The target is a MarR family transcriptional regulator from Rhodanobacteraceae, the negative regulator of the multidrug operon emrRAB.

Target sequence: MSSLKPCVDALYEGVDSVAGRIPEMPRSEVLLVRLLMLTAGALLRDFESKLKPHGMNDSDFRTLMMLYCAEDGSATPGELCLLAEQKPTNMTRIANALAKRDFISRSHATHDRRQVLLRITAAGRRFVSKLLPPMFPPLVASFACFSPAERTTFERLLKKLALHIDSVDTDACP

Starting minibinder: MDFIRRVLDRFKRKSHSDDREDLFLAILAGLFLIDEAIRSPGVSPGEIEELIRLFRRMVRRYEELQ

Here is the predicted structure of the unmutated complex.
Amino acid sequence: MSSLKPCVDALYEGVDSVAGRIPEMPRSEVLLVRLLMLTAGALLRDFESKLKPHGMNDSDFRTLMMLYCAEDGSATPGELCLLAEQKPTNMTRIANALAKRDFISRSHATHDRRQVLLRITAAGRRFVSKLLPPMFPPLVASFACFSPAERTTFERLLKKLALHIDSVDTDACP
Amino acid sequence: MDFIRRVLDRFKRKSHSDDREDLFLAILAGLFLIDEAIRSPGVSPGEIEELIRLFRRMVRRYEELQ
């Protein structure tokens, strides 16, 4: 069901049809933008599918990783919502899921008993440390269609584009 | 203490670590955290700069340990 071929075919058909009627339409740039967006979405969905056997979705994983990175392994739900752009109700769901698996614990902040504090547990830290390395081979496989030279060129061109976009401000006055 | 400040503190402490395996895991987790921070409207450009600076120190430390 997750085949991209029909989407890519439709993209080319649609862009080619428009280009035939509007010659000044930047065909190459439009195709590049749409291909990049389709590919990024596919890679994210693939990553999420690799988390599923571990009983985890992307938002749960990201929350656990944020806690892992903090000096004391802790954060309030509000801090996590702000960083991850999550709604309070979704953060409650995430916290419940992680706590049920003993990956986090709840307590009250030392100076404010009304403030809930979420903290990664030893079990949560072990889960993170064991999860990350096995996810590398599937990532390598995602790029196996490229020769080493093609992968190097692709990396270089992506970096060039990203840095160029970061510097572009000339179109602010159309 | 702001959450980003606590992350910066951890990165700084890890940049002095002698445990190569622990530092490797900190670097991997740090990549995920920085990606989240860059996309977040709640994190200032200055905070992102400091995250990157300390992340680079962790990487240099990792390379020194062989």

All structures here are predicted, and every binding outcome is computed from their interfaces rather than measured.

## Trial 1: R6Y

With the starting design as the template, what does R6Y do in the binder's first helix?

Prediction: It ranks far lower. R6 forms salt bridges with target D72 and E79 and hydrogen bonds with the backbones of E71 and S74. The variant has no reliable pose, which suggests that neutral tyrosine cannot replace a positive charge at this acidic patch.

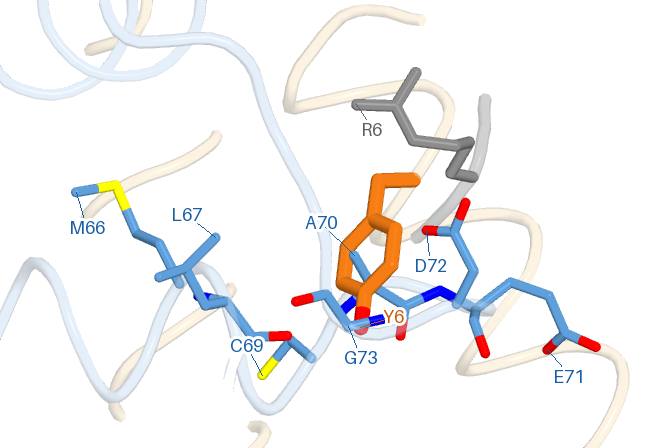
R6Y overlaid on the template's pose near target E71 and D72, with the old side chain gray, the new one orange and target residues blue. The close-ups each come from a single predicted structure, whose polar contacts are dashed; the text counts only contacts that most of the models share.

## Trial 2: F32Y

How does F32Y, in the binder's second helix, compare?

Prediction: It ranks about the same, and the template stays. F32 nestles among target F47, F61, M65 and L132, whereas tyrosine keeps only F61. The contacts do not explain why this loss is tolerated.

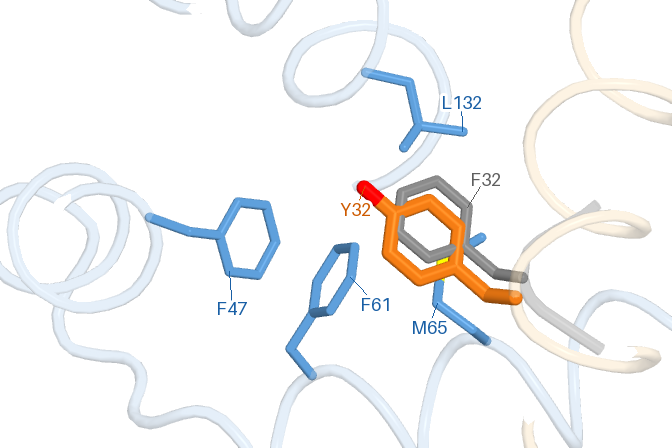
F32Y with target F47, F61, M65 and L132.

## Trial 3: F3L

What follows from F3L, early in the first helix?

Prediction: The variant is predicted to bind much worse. F3 lies against target M66, A70, A75, E79 and L83, and with leucine the binder's placement becomes uncertain. Hydrophobic character alone seems insufficient without the ring's size and shape.

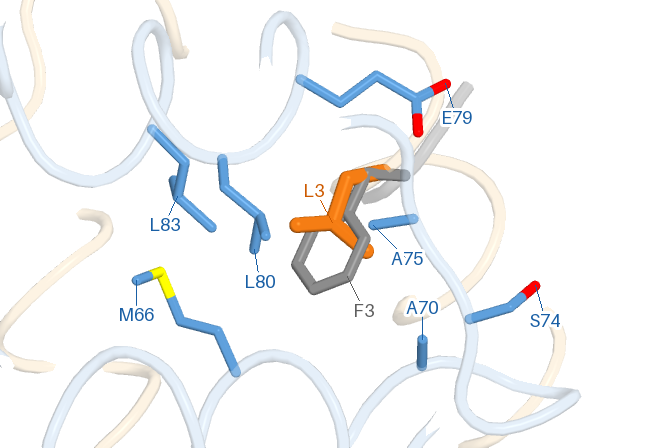
F3L among target M66, A70, A75, E79 and L83.

## Trial 4: F3E

What about F3E at the same position?

Prediction: This substitution is expected to reduce affinity sharply. No dependable pose emerges. Glutamate would put a negative charge into a mostly nonpolar pocket beside target E79, probably adding repulsion to the loss of the ring.

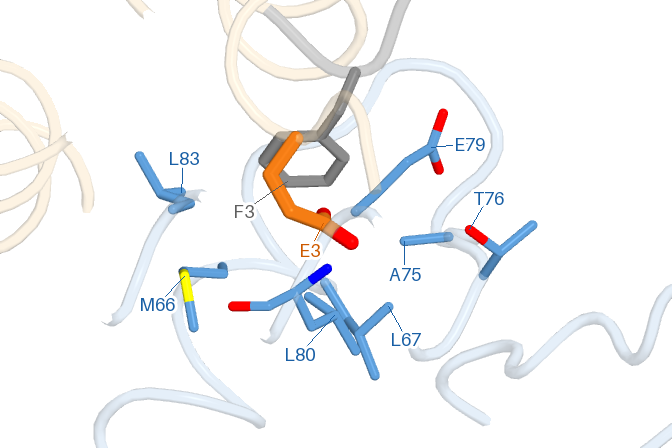
F3E overlaid on the template's pose near target M66, E79 and L83.

## Trial 5: R13F

How does R13F fare, farther along the first helix?

Prediction: It ranks worse. R13 rests against target E71 and forms a salt bridge with it. Phenylalanine cannot pair with that charge, which may be why the variant lacks a convincing pose.

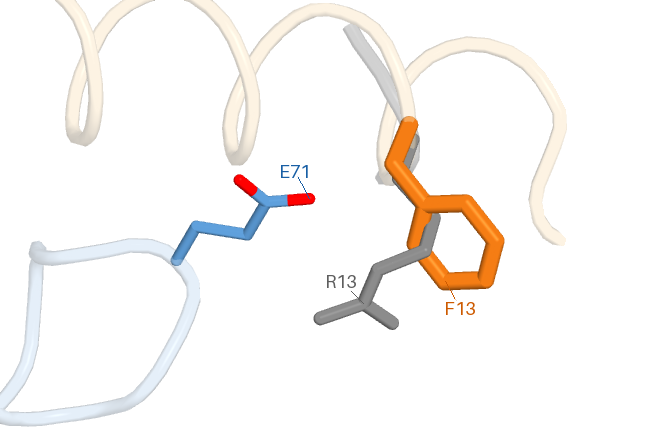
R13F beside target E71.

## Trial 6: R10F

What happens with R10F, a helical turn earlier?

Prediction: It is predicted to bind better and becomes the template. R10 touches target C69, A70 and E71 and hydrogen bonds with Y68 and E71. Phenylalanine gives up those bonds but keeps the packing and extends it to Y68, while binder E36 settles against target R62. A broad ring appears to suit this junction of helix and loop.

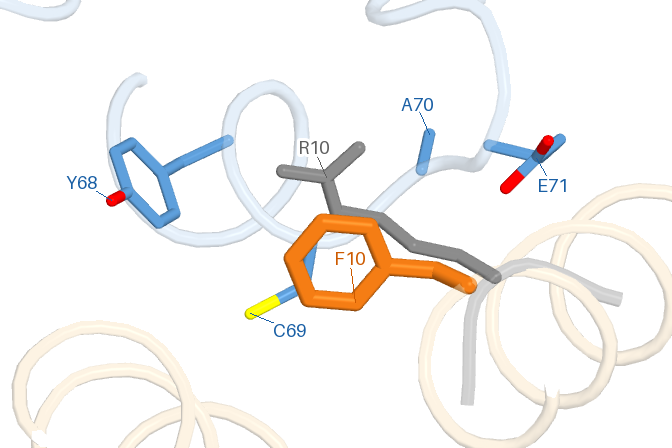
R10F with target Y68, C69, A70 and E71.

## Trial 7: E36N

What is the effect of E36N in the second helix?

Prediction: It is predicted to weaken binding. E36 forms a salt bridge with target R62 and lies against R62, L83 and A84. Asparagine makes only a hydrogen bond to R62, and binder S40 loses its bond to the target's L83 backbone. Both charge and reach probably matter.

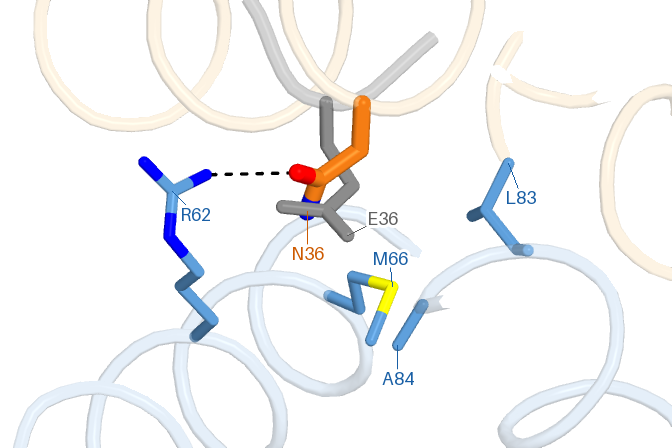
E36N near target R62, L83 and A84.

## Trial 8: D2R

How does the charge reversal D2R, just before the first helix, affect the design?

Prediction: It ranks higher and joins R10F in the template. D2 sits near the similarly charged target E79, while arginine makes no lasting contact, so relief of repulsion is the likely benefit. Elsewhere, binder F11, L28 and L31 gain contacts with target C69, P133 and F136, respectively, though binder E36 loses its packing against target R62.

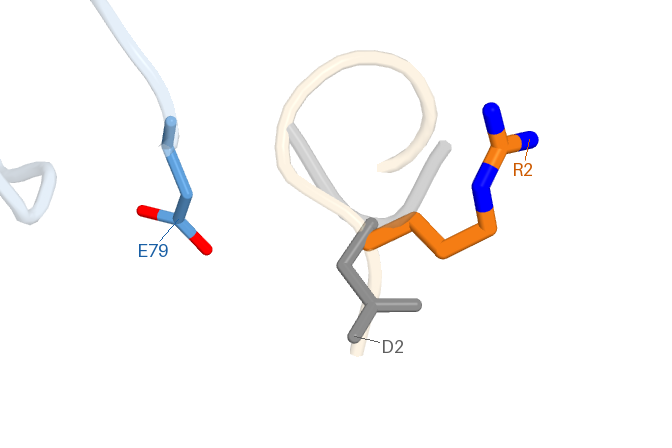
D2R with target E79.

## Trial 9: F10I

Where does F10I, in the first helix, leave the design?

Prediction: It ranks far worse. F10 covers target Y68 through E71, but the isoleucine variant cannot be placed with confidence. A shorter, branched side chain presumably cannot span that surface.

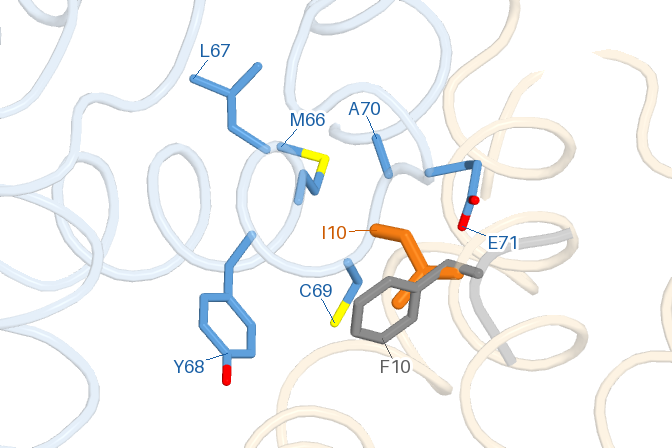
F10I overlaid on the template's pose near target Y68 through E71.

## Trial 10: R13M

What does R13M do in the first helix?

Prediction: It is expected to reduce affinity. Methionine only grazes target E71, losing arginine's salt bridge, and binder D9 now sits close to that like charge. Binder L28, L31 and F32 also lose contacts at target P133 or F136. Together with R13F, this points to a need for positive charge here.

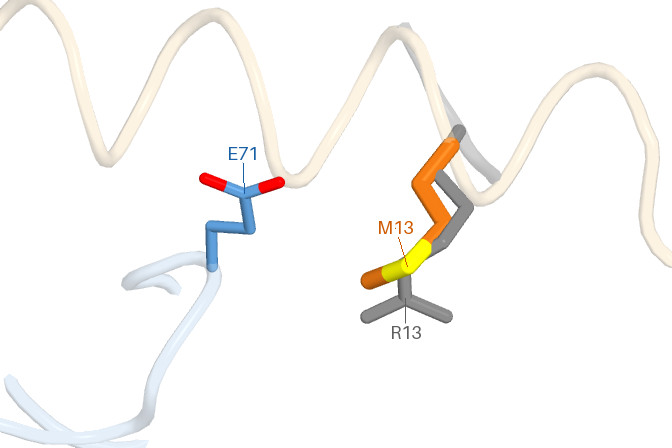
R13M beside target E71.

## Trial 11: L25H

How does the design respond to L25H in the second helix?

Prediction: It is predicted to bind far worse. L25 meets target S129 and P133, while histidine retains only S129. Binder L31 and F32 lose target F136, and binder S40 loses its bond to target L82, although binder F3 gains target L80. The polar ring may unsettle the helix's hydrophobic face.

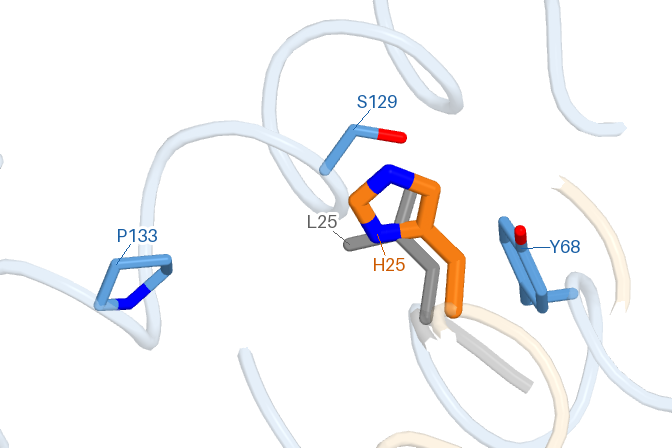
L25H with target Y68, S129 and P133.

## Trial 12: F11M

What comes of F11M in the first helix?

Prediction: It ranks much lower. F11 touches target C69, whereas methionine finds no consistent partner. Binder L28 loses target P133 and F136, and binder L31 also loses F136, so the ring may help position the second helix.

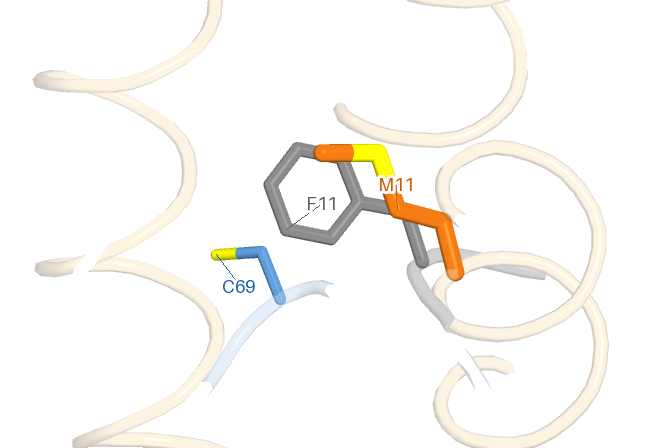
F11M near target C69.

## Trial 13: S40I

How does S40I fare in the loop after the second helix?

Prediction: It is predicted to weaken binding. Serine hydrogen bonds to the backbones of target L82 and L83. Isoleucine preserves the packing against L83 but has no hydroxyl, a plausible cause of the decline. Binder P41 also loses touch with target E85.

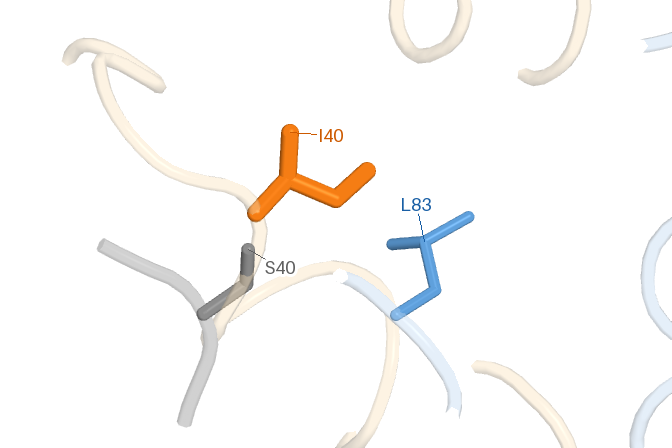
S40I beside target L83, with the old binder overlaid on the new pose.

## Trial 14: A26W

What does A26W bring to the second helix?

Prediction: It is expected to reduce affinity greatly. A26 has no stable target contact, while tryptophan reaches target Y68 and C69. However, binder D9, F10 and L28 lose their contacts with target E71, Y68 and P133, respectively. The bulky ring seems to crowd an already occupied surface.

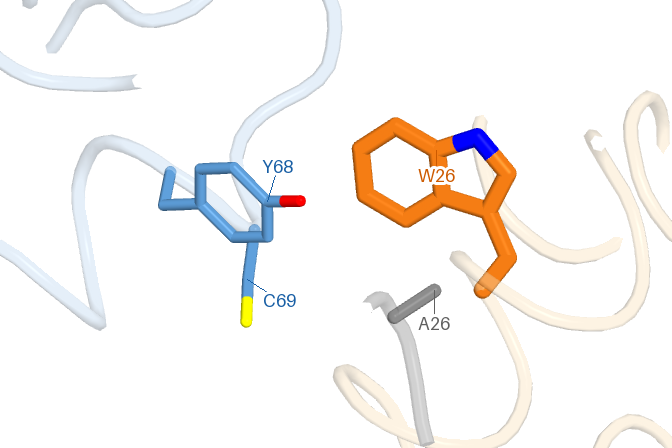
A26W with target Y68 and C69.

## Trial 15: F10L

How does F10L, in the first helix, compare with the template?

Prediction: It ranks far lower. F10's fit along target Y68 through E71 gives way to an uncertain pose. Since arginine also supports a pose here, whereas leucine and isoleucine do not, reach may matter more than hydrophobicity alone.

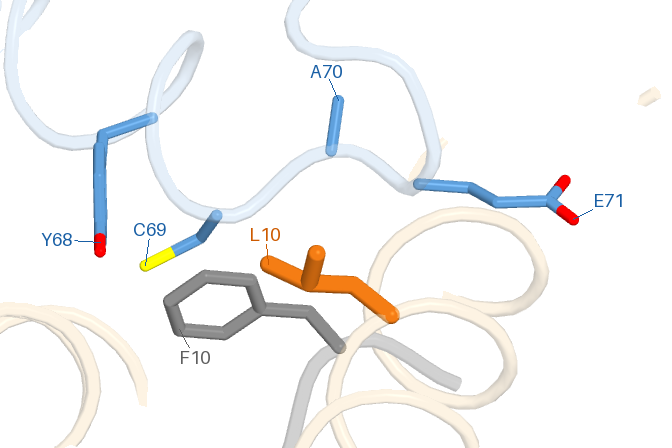
F10L with target Y68, C69, A70 and E71.

## Trial 16: G42H

What happens with G42H in the loop after the second helix?

Prediction: It is predicted to strengthen binding greatly and becomes the template. Glycine only brushes target L82, while histidine lies against it. Binder F3 and F32 gain target L80 and M65, respectively, and binder F10's backbone hydrogen bonds to target E71, although binder S40 loses its bond to L82. The added side chain may help seat the whole interface.

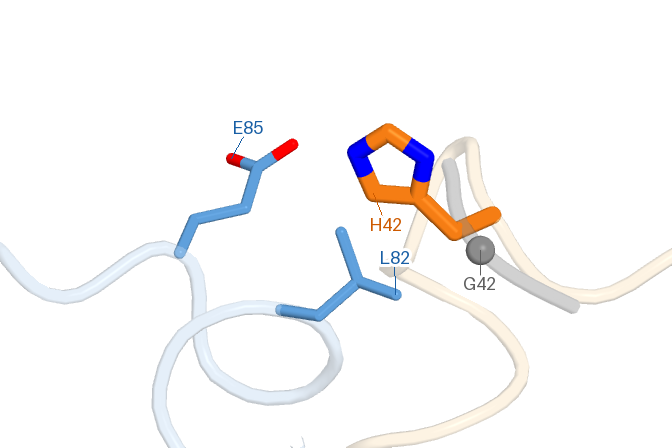
G42H near target L82 and E85.

## What this target wants

The best design carries D2R, R10F and G42H. It ranks far above the start, and its interface is predicted with confidence.

Final sequence: MRFIRRVLDFFKRKSHSDDREDLFLAILAGLFLIDEAIRSPHVSPGEIEELIRLFRRMVRRYEELQ

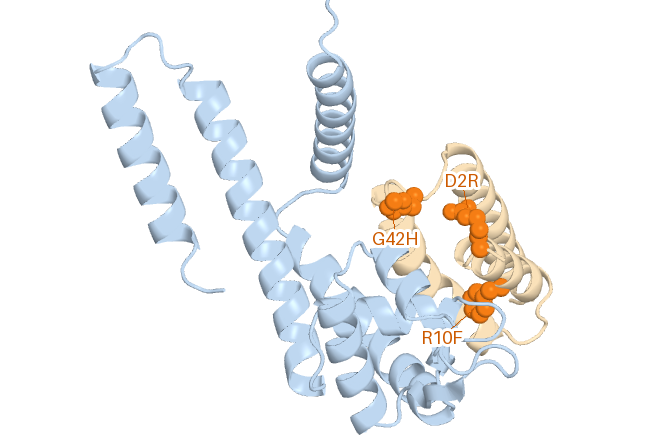
The final complex, with the target pale blue, the binder pale orange and the side chains changed by D2R, R10F and G42H as orange spheres.

On the binder's first helix, the predictions favor phenylalanine at position 3 for the pocket around target M66 and L83, at 10 for target Y68 through E71, and at 11 beside target C69. They favor arginine at 6 and 13 for the target's acidic E71, D72 and E79, and arginine over aspartate at nearby position 2.

On the second helix, they favor a hydrophobic face, with leucine at 25 and with L28 and L31 reaching toward target P133 and F136. Position 32 accepts phenylalanine or tyrosine, and glutamate at 36 complements target R62. In the following loop, serine is preferred to isoleucine at 40, and histidine at 42 adds packing against target L82.

The predictions argue against replacing the first helix's rings with nonaromatic side chains, removing the salt bridges, placing a polar ring at 25 or crowding position 26.